The target is a bacterial DUF7336 domain-containing protein.

Target sequence: MSKVYLLEHTVDDKPERMKIIGIFSSENDAKKAIEQLSSKQGFESTKNGFNIDEYELDKLNWSEGFVL

Starting minibinder: SNMSRDELIAAIAEDFQEIIKRHRRRLGLPSDDVEVDYPGLDKYSKEQLERLLELTESYLASGDGDFAAFAVAWAAIAS

Co-folded model of the target and the binder:
Amino acid sequence: MSKVYLLEHTVDDKPERMKIIGIFSSENDAKKAIEQLSSKQGFESTKNGFNIDEYELDKLNWSEGFVL
Amino acid sequence: SNMSRDELIAAIAEDFQEIIKRHRRRLGLPSDDVEVDYPGLDKYSKEQLERLLELTESYLASGDGDFAAFAVAWAAIAS
Repeated sequence: MSKVYLLEHTVDDKPERMKIIGIFSSENDAKKAIEQLSSKQGFESTKNGFNIDEYELDKLNWSEGFVL
Repeated sequence: SNMSRDELIAAIAEDFQEIIKRHRRRLGLPSDDVEVDYPGLDKYSKEQLERLLELTESYLASGDGDFAAFAVAWAAIAS
């Protein structure tokens, strides 16, 4: 069973304008990419624009929507 | 194949952009100004780029592809 992570970036007031950074086979690798990009020109003022979407083959996709 | 690395990268990025637009439209999300800024494409071999282009072209040709299956196939080629 495979999980993949789509890393994307948007600016706060332009949600229709998004950049695709990459598809990763682990969440940790996507997070490493965020850390490396957060200090670079074009991202340092919009660090909260990074999003990771998780996809899993043969299962329902869901967002984090529960609290335990 | 006869395409250069730069031509492969450009074609993949164009296809990927359309794939993401379709995915977002199916989710009811804004899709008008999607831009691919995928810095990792430069690190793939020409063989990987050729397989990635085949994948993106096949997905677009299907018209009703499953995005999760596409993303898993992409990650397998790019590993």

Every structure and effect described here comes from prediction, and no binding has been measured.

The first trial combines D33G and D37I, and the predicted effect is positive. In the binder's strand, I37 keeps the backbone hydrogen bond to target I20 and adds packing against K19, whose long hydrocarbon stem plausibly suits a nonpolar neighbor. In the preceding loop, G33 trades side-chain contact with target E16 and R17 for a backbone hydrogen bond to M18. Either mutation could be responsible, and both enter the baseline, the best design so far.

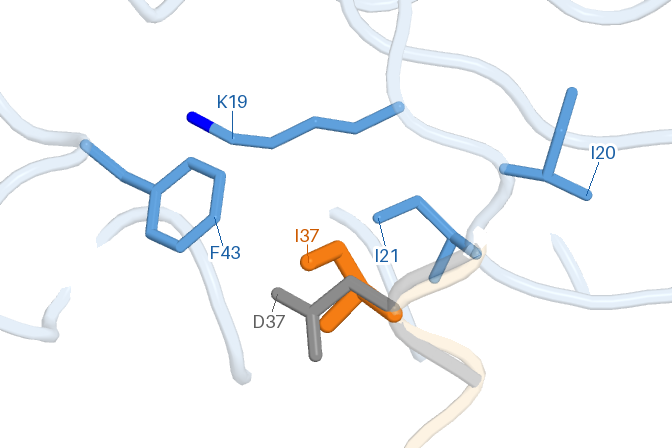
D37I is shown near target K19, I20, I21 and F43, with the old side chain gray, the new one orange and target residues blue. Only one of the repeated predictions is pictured each time, with dashes for its possible hydrogen bonds; the description keeps to bonds found in a majority of the models.

Trial 2 makes E35Q and F67H, with a strongly negative predicted effect. In the baseline, strand residue E35 pairs its backbone with target M18 and I20, while F67, in the fourth helix, rests on target L6 and Y55. A more polar ring may suit that patch poorly, but the variant has no reliable pose in which to check. The baseline stands.

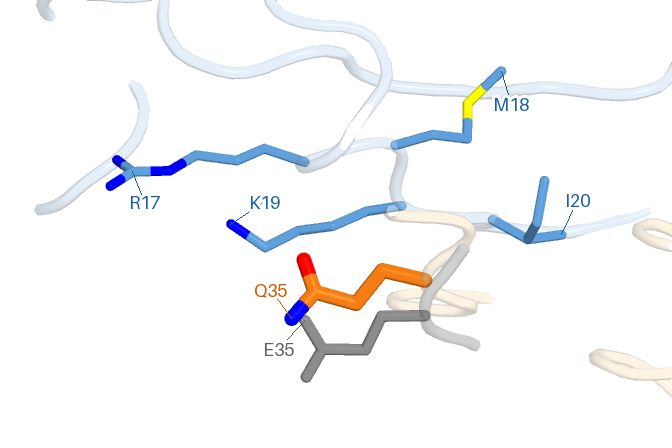
E35Q is overlaid on the earlier design's pose, beside target R17, M18, K19 and I20.

For I20M and I37F, in trial 3, the predicted effect is positive. From the binder's first helix, the flexible methionine reaches target L6 as well as target I20. F37 retains the isoleucine's contacts and extends to target F43, and binder E35 now lies against K19. Both mutations broaden nonpolar contact, a likely source of the gain, and both are kept.

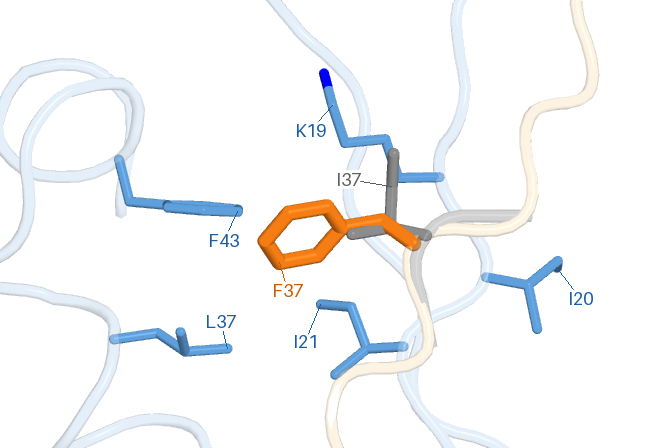
I37F is shown with target K19, I20, I21, L37 and F43.

Trial 4 introduces F16L and A71L, and the predicted effect is positive. In the first helix, L16 keeps contact with target I20 but gives up I23. In the fourth, where alanine only grazed target V4 and I23, L71 packs against both and against Y55, apparently filling spare room. Binder E35 also gains a salt bridge to target K19, and binder Y38 settles against I23. The pair joins the baseline.

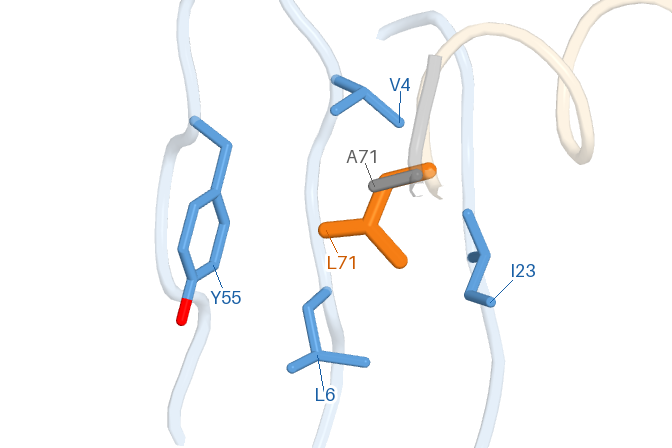
A71L is shown with target V4, L6, I23 and Y55.

E35R and A68G follow in trial 5, where the predicted effect is negative. R35 preserves the strand's backbone pairing but loses the packing and salt bridge with target K19, placing like charges near each other. G68 only brushes the target Y55 that alanine packed against, and glycine tends to weaken helices. Both are plausible costs, and neither is kept.

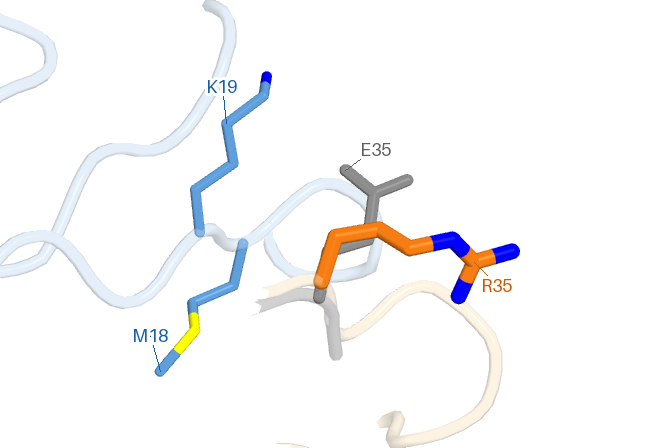
E35R is shown beside target M18 and K19.

Trial 6, G33E with W74F, has a neutral predicted effect. E33 forms a salt bridge with target R17, and its backbone bonds to M18, whereas the glycine in this baseline bonds to E16. In the fourth helix, F74 covers target I23 as tryptophan did. The new charge pair brings no net gain, and the baseline remains.

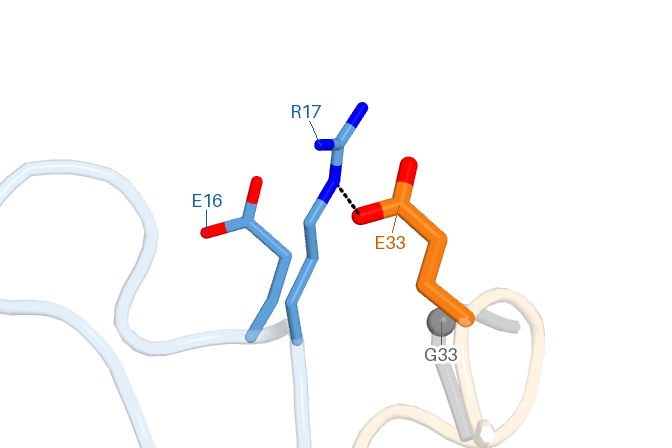
G33E is shown beside target E16 and R17.

With M20L and P30S in trial 7, the predicted effect is negative. M20 spans target L6, M18 and I20, but the shorter, branched leucine reaches only I20. Loop residue 30 contacts target E16 either way. Lost reach is a reasonable explanation, although removing proline may also loosen the loop. Both mutations are dropped.

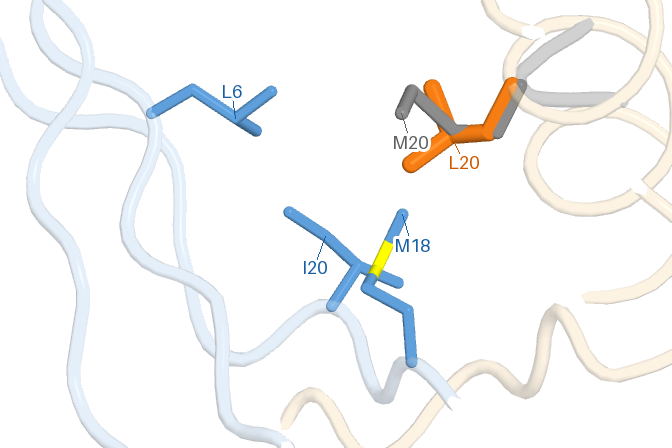
M20L is shown with target L6, M18 and I20.

Trial 8 pairs G33F with F67M, for a negative predicted effect. F33 adds packing against target E16 and R17, charged partners that offer a ring little nonpolar surface. M67 holds target Y55 but loses L6, suggesting that phenylalanine fits this patch better. The baseline is retained.

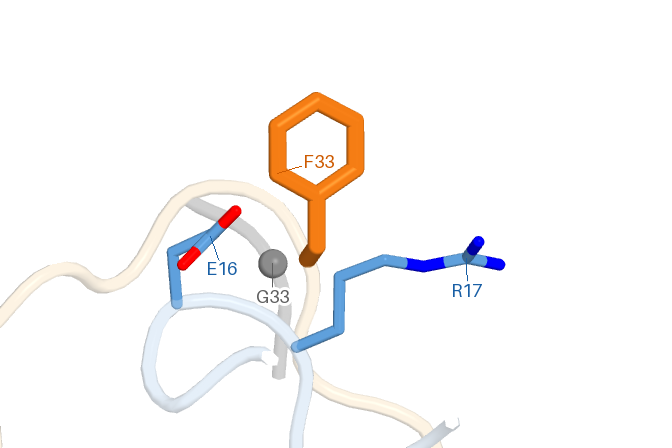
G33F is shown beside target E16 and R17.

When trial 9 makes F37V and A68Q, the predicted effect is strongly negative. V37 keeps its backbone bond and its contact with target K19 but falls short of I21 and F43, and binder E35 loses its salt bridge. Q68 still packs on target Y55. The contacts point toward the missing ring, though glutamine may contribute, and the variant is set aside.

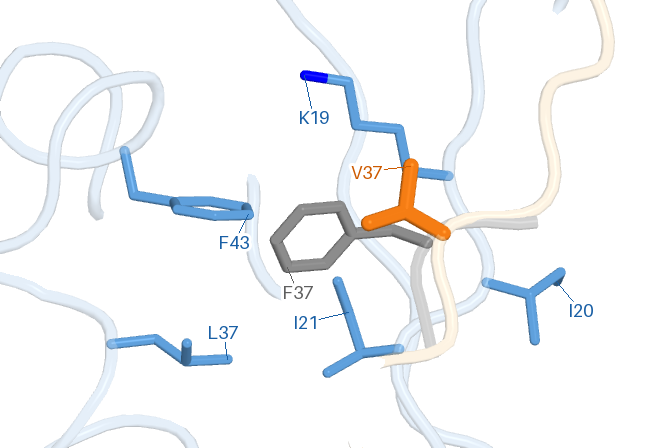
F37V is shown with target K19, I20, I21, L37 and F43.

Trial 10 brings P39K and F67W, and the predicted effect is negative. At the start of the binder's second helix, K39 gives up proline's contact with target I21. W67 gains a hydrogen bond to target Y55 but leaves L6, while binder H23 loses its own bond to Y55. The new polar contact seems not to repay the lost packing, and the baseline holds.

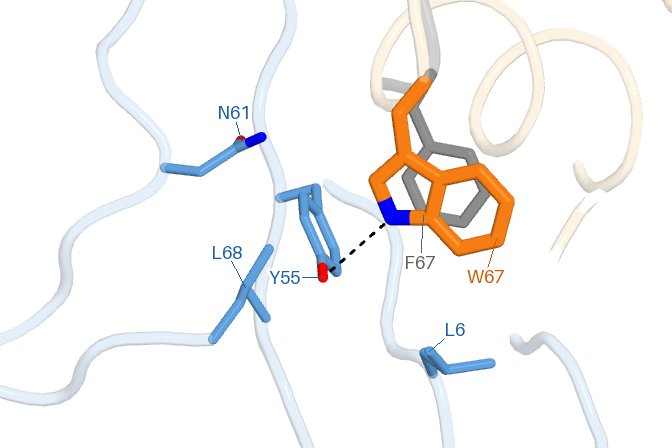
F67W is shown with target L6, Y55, N61 and L68.

The mutations in trial 11 are E35D and A75E; their predicted effect is negative. Aspartate preserves the charge and backbone pairing but loses target K19, so length appears to matter too. Near the end of the fourth helix, E75 packs against target V4, I23, F24 and S25, possibly at the price of burying a charge on a mostly nonpolar surface. Neither is adopted.

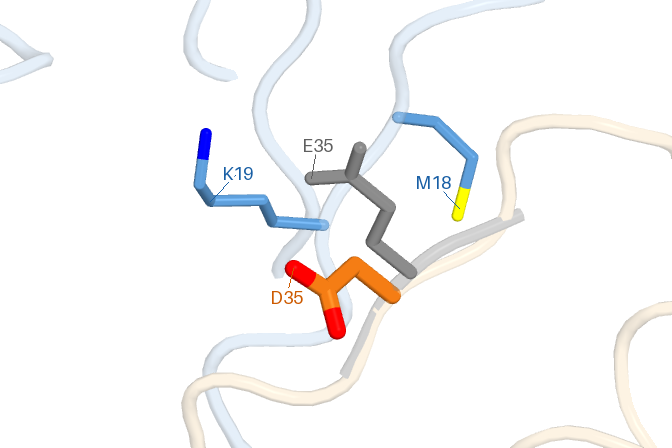
E35D is shown beside target M18 and K19.

For Y38F and W74F, in trial 12, the predicted effect is neutral. Just past the strand, F38 still lies on target I21, G22 and I23, without tyrosine's hydrogen bonds to the backbone of I20 and I23. F74 again covers I23. Ring packing appears to be what these positions mainly supply, and the baseline is unchanged.

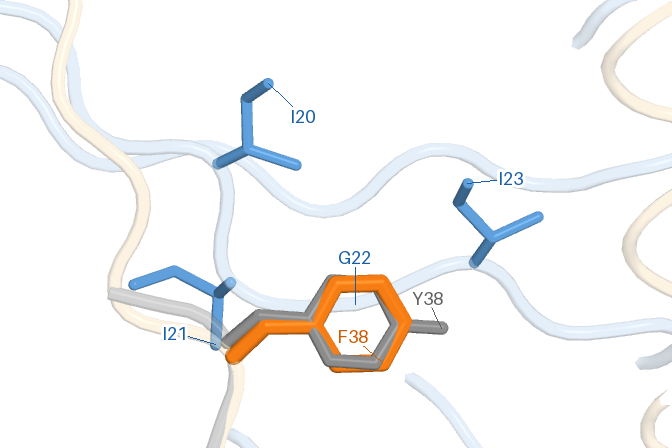
Y38F is shown with target I20, I21, G22 and I23.

Trial 13 combines D15S and A68V, with a positive predicted effect. Residue 15, in the first helix, has no lasting target contact in either form. V68 keeps target Y55 and adds L57, extending the fourth helix's nonpolar footprint. This may explain the gain, though an indirect effect of serine is possible. Both enter the baseline, despite lost hydrogen bonds from binder H23 to target Y55 and from binder Y38 to target I20.

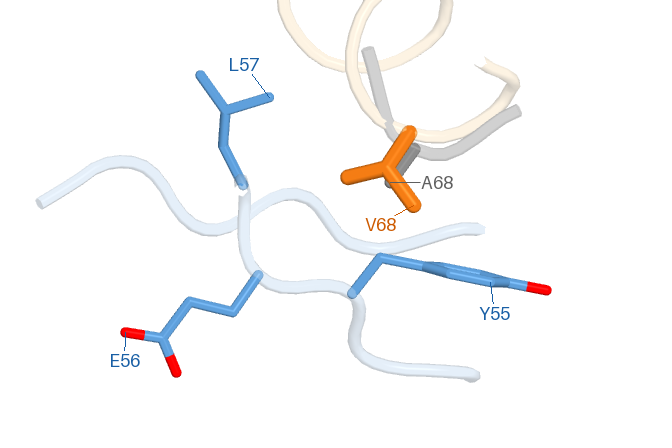
A68V is shown with target Y55, E56 and L57.

In trial 14, K21R and G40L give a strongly negative predicted effect. Residue 21, in the first helix, stays clear of the target. In the second helix, L40 gains contact with target I21, but binder F37 loses K19 and binder Y38 loses I21 and G22. The leucine may disturb its neighbors, and the pair is discarded.

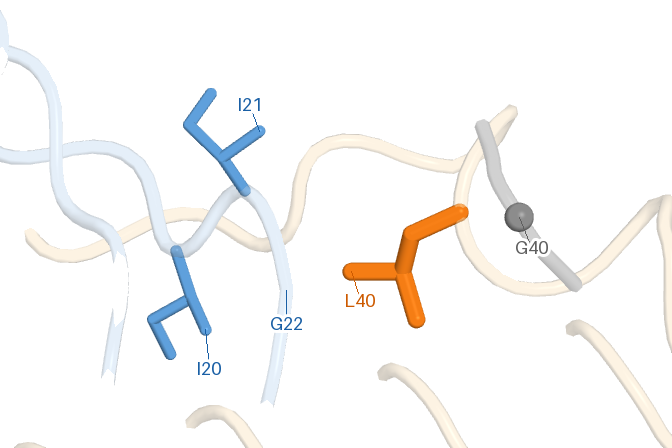
G40L is shown with target I20, I21 and G22.

Trial 15 joins G40L to E57R, and the predicted effect is negative. Neither L40 nor R57, in the binder's third helix, touches the target consistently, and binder V34 regains target M18. These contacts do not explain the decline. The baseline stays.

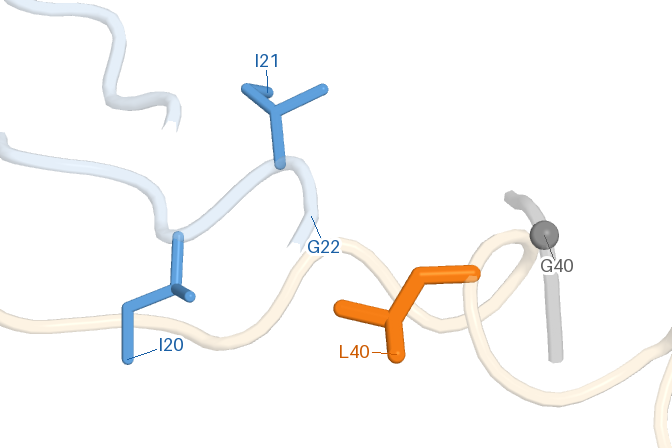
G40L is shown near target I20, I21 and G22.

For L29K with G40L, in trial 16, the predicted effect is strongly negative. Neither loop residue L29 nor G40 has a steady target contact in the baseline, which is retained, and the variant cannot be placed reliably. G40L has fared poorly with three different partners, suggesting that glycine supports the binder's local shape, although the mutation is never tested alone.

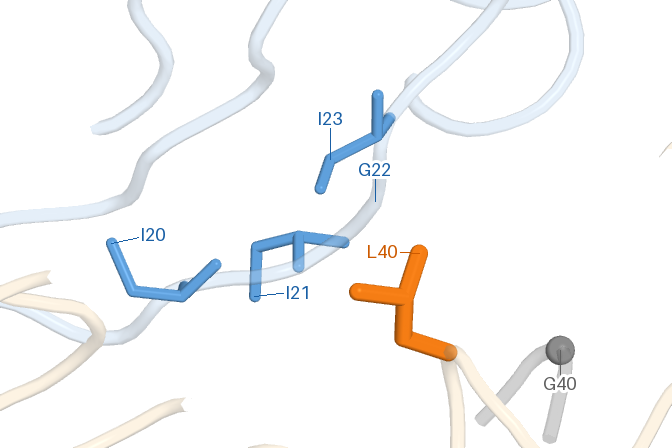
G40L is overlaid on the earlier design's pose, beside target I20, I21, G22 and I23.

Trial 17 makes V36M and V72M, with a neutral predicted effect. Strand residue 36 packs on target I20 as before. In the fourth helix, M72 adds target K3 and L57 to valine's S2 and V4. The wider reach may be offset by the cost of ordering flexible side chains, and the valines remain.

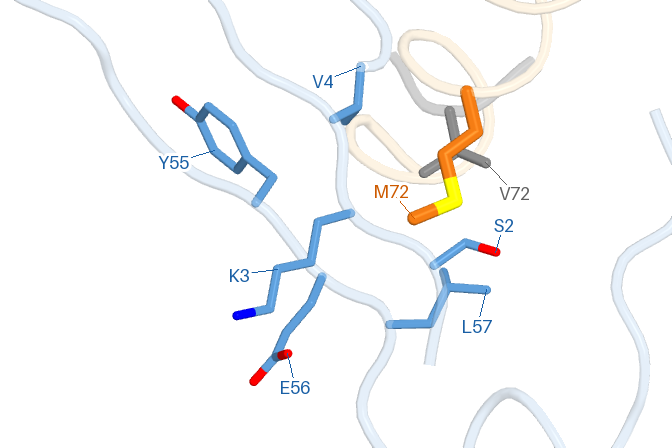
V72M is shown with target S2, K3, V4, Y55, E56 and L57.

With F37S and P39D in trial 18, the predicted effect is negative. S37 keeps the backbone bond and touches target I21 but loses K19 and F43, while D39 lacks even proline's glancing contacts. Binder E35 loses its salt bridge and binder Y38 leaves I21 and G22, suggesting that the replaced residues also support their neighbors. Neither mutation is kept.

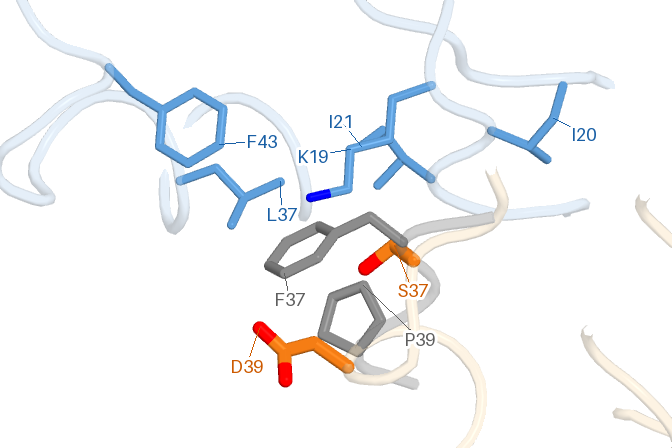
F37S and P39D are shown with target K19, I20, I21, L37 and F43.

Trial 19 pairs F37P with P39E, and the predicted effect is negative. Proline has no backbone NH to donate, and the bond to target I20 disappears, along with packing on I21 and F43. E39 makes no steady contact, and binder E35 and Y38 suffer the same losses as in trial 18. The baseline stands.

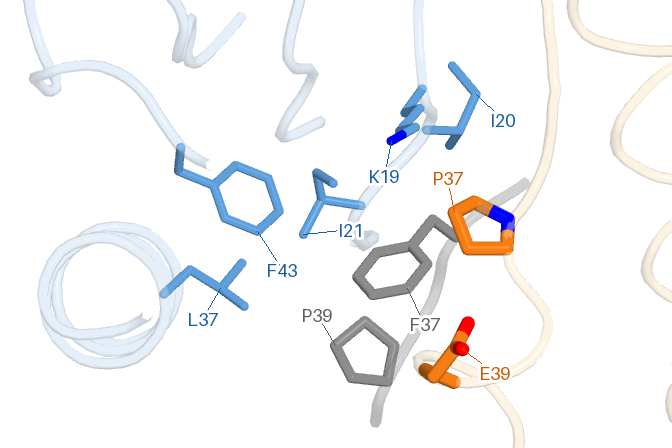
F37P and P39E are shown with target K19, I20, I21, L37 and F43.

The best design is the baseline from trial 13, carrying D15S, F16L, I20M, D33G, D37F, A68V and A71L. It is predicted to be far better than the start, with a confidently modelled interface.

Final sequence: SNMSRDELIAAIAESLQEIMKRHRRRLGLPSDGVEVFYPGLDKYSKEQLERLLELTESYLASGDGDFVAFLVAWAAIAS

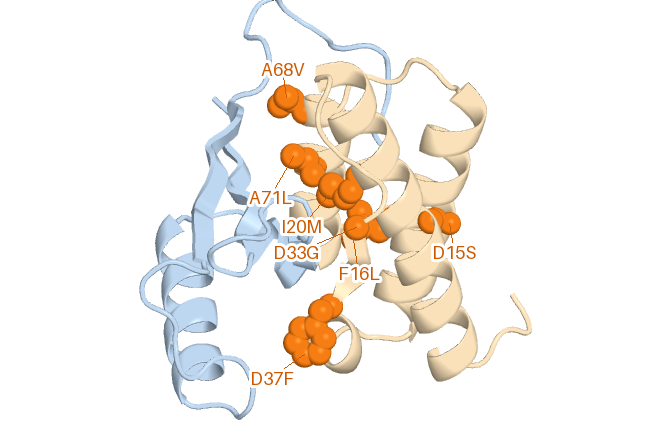
The final complex is shown with the target pale blue, the binder pale orange and side chains that differ from the start as orange spheres.

For this target, the predictions favor a binder strand that pairs with the backbone of target M18 and I20. Along it, binder position 35 is best served by glutamate, long enough to reach K19, and position 37 by phenylalanine spanning K19, I21 and F43. A tyrosine or phenylalanine at 38 covers target I21 to I23.

Beside the strand, they favor nonpolar helical faces: binder M20 reaching target L6 and I20, F67 on Y55, V68 on Y55 and L57, and L71 across V4, I23 and Y55. Position 74 accepts tryptophan or phenylalanine against target I23.

Since the mutations come in pairs, individual preferences remain inferences. The predictions disfavor shortening or reversing the charge of residue 35, a small residue or proline at 37, replacing F67, charges at 39 or 75, and leucine at 40. Extra contacts from positions 33 and 72 bring no predicted benefit in the combinations tried.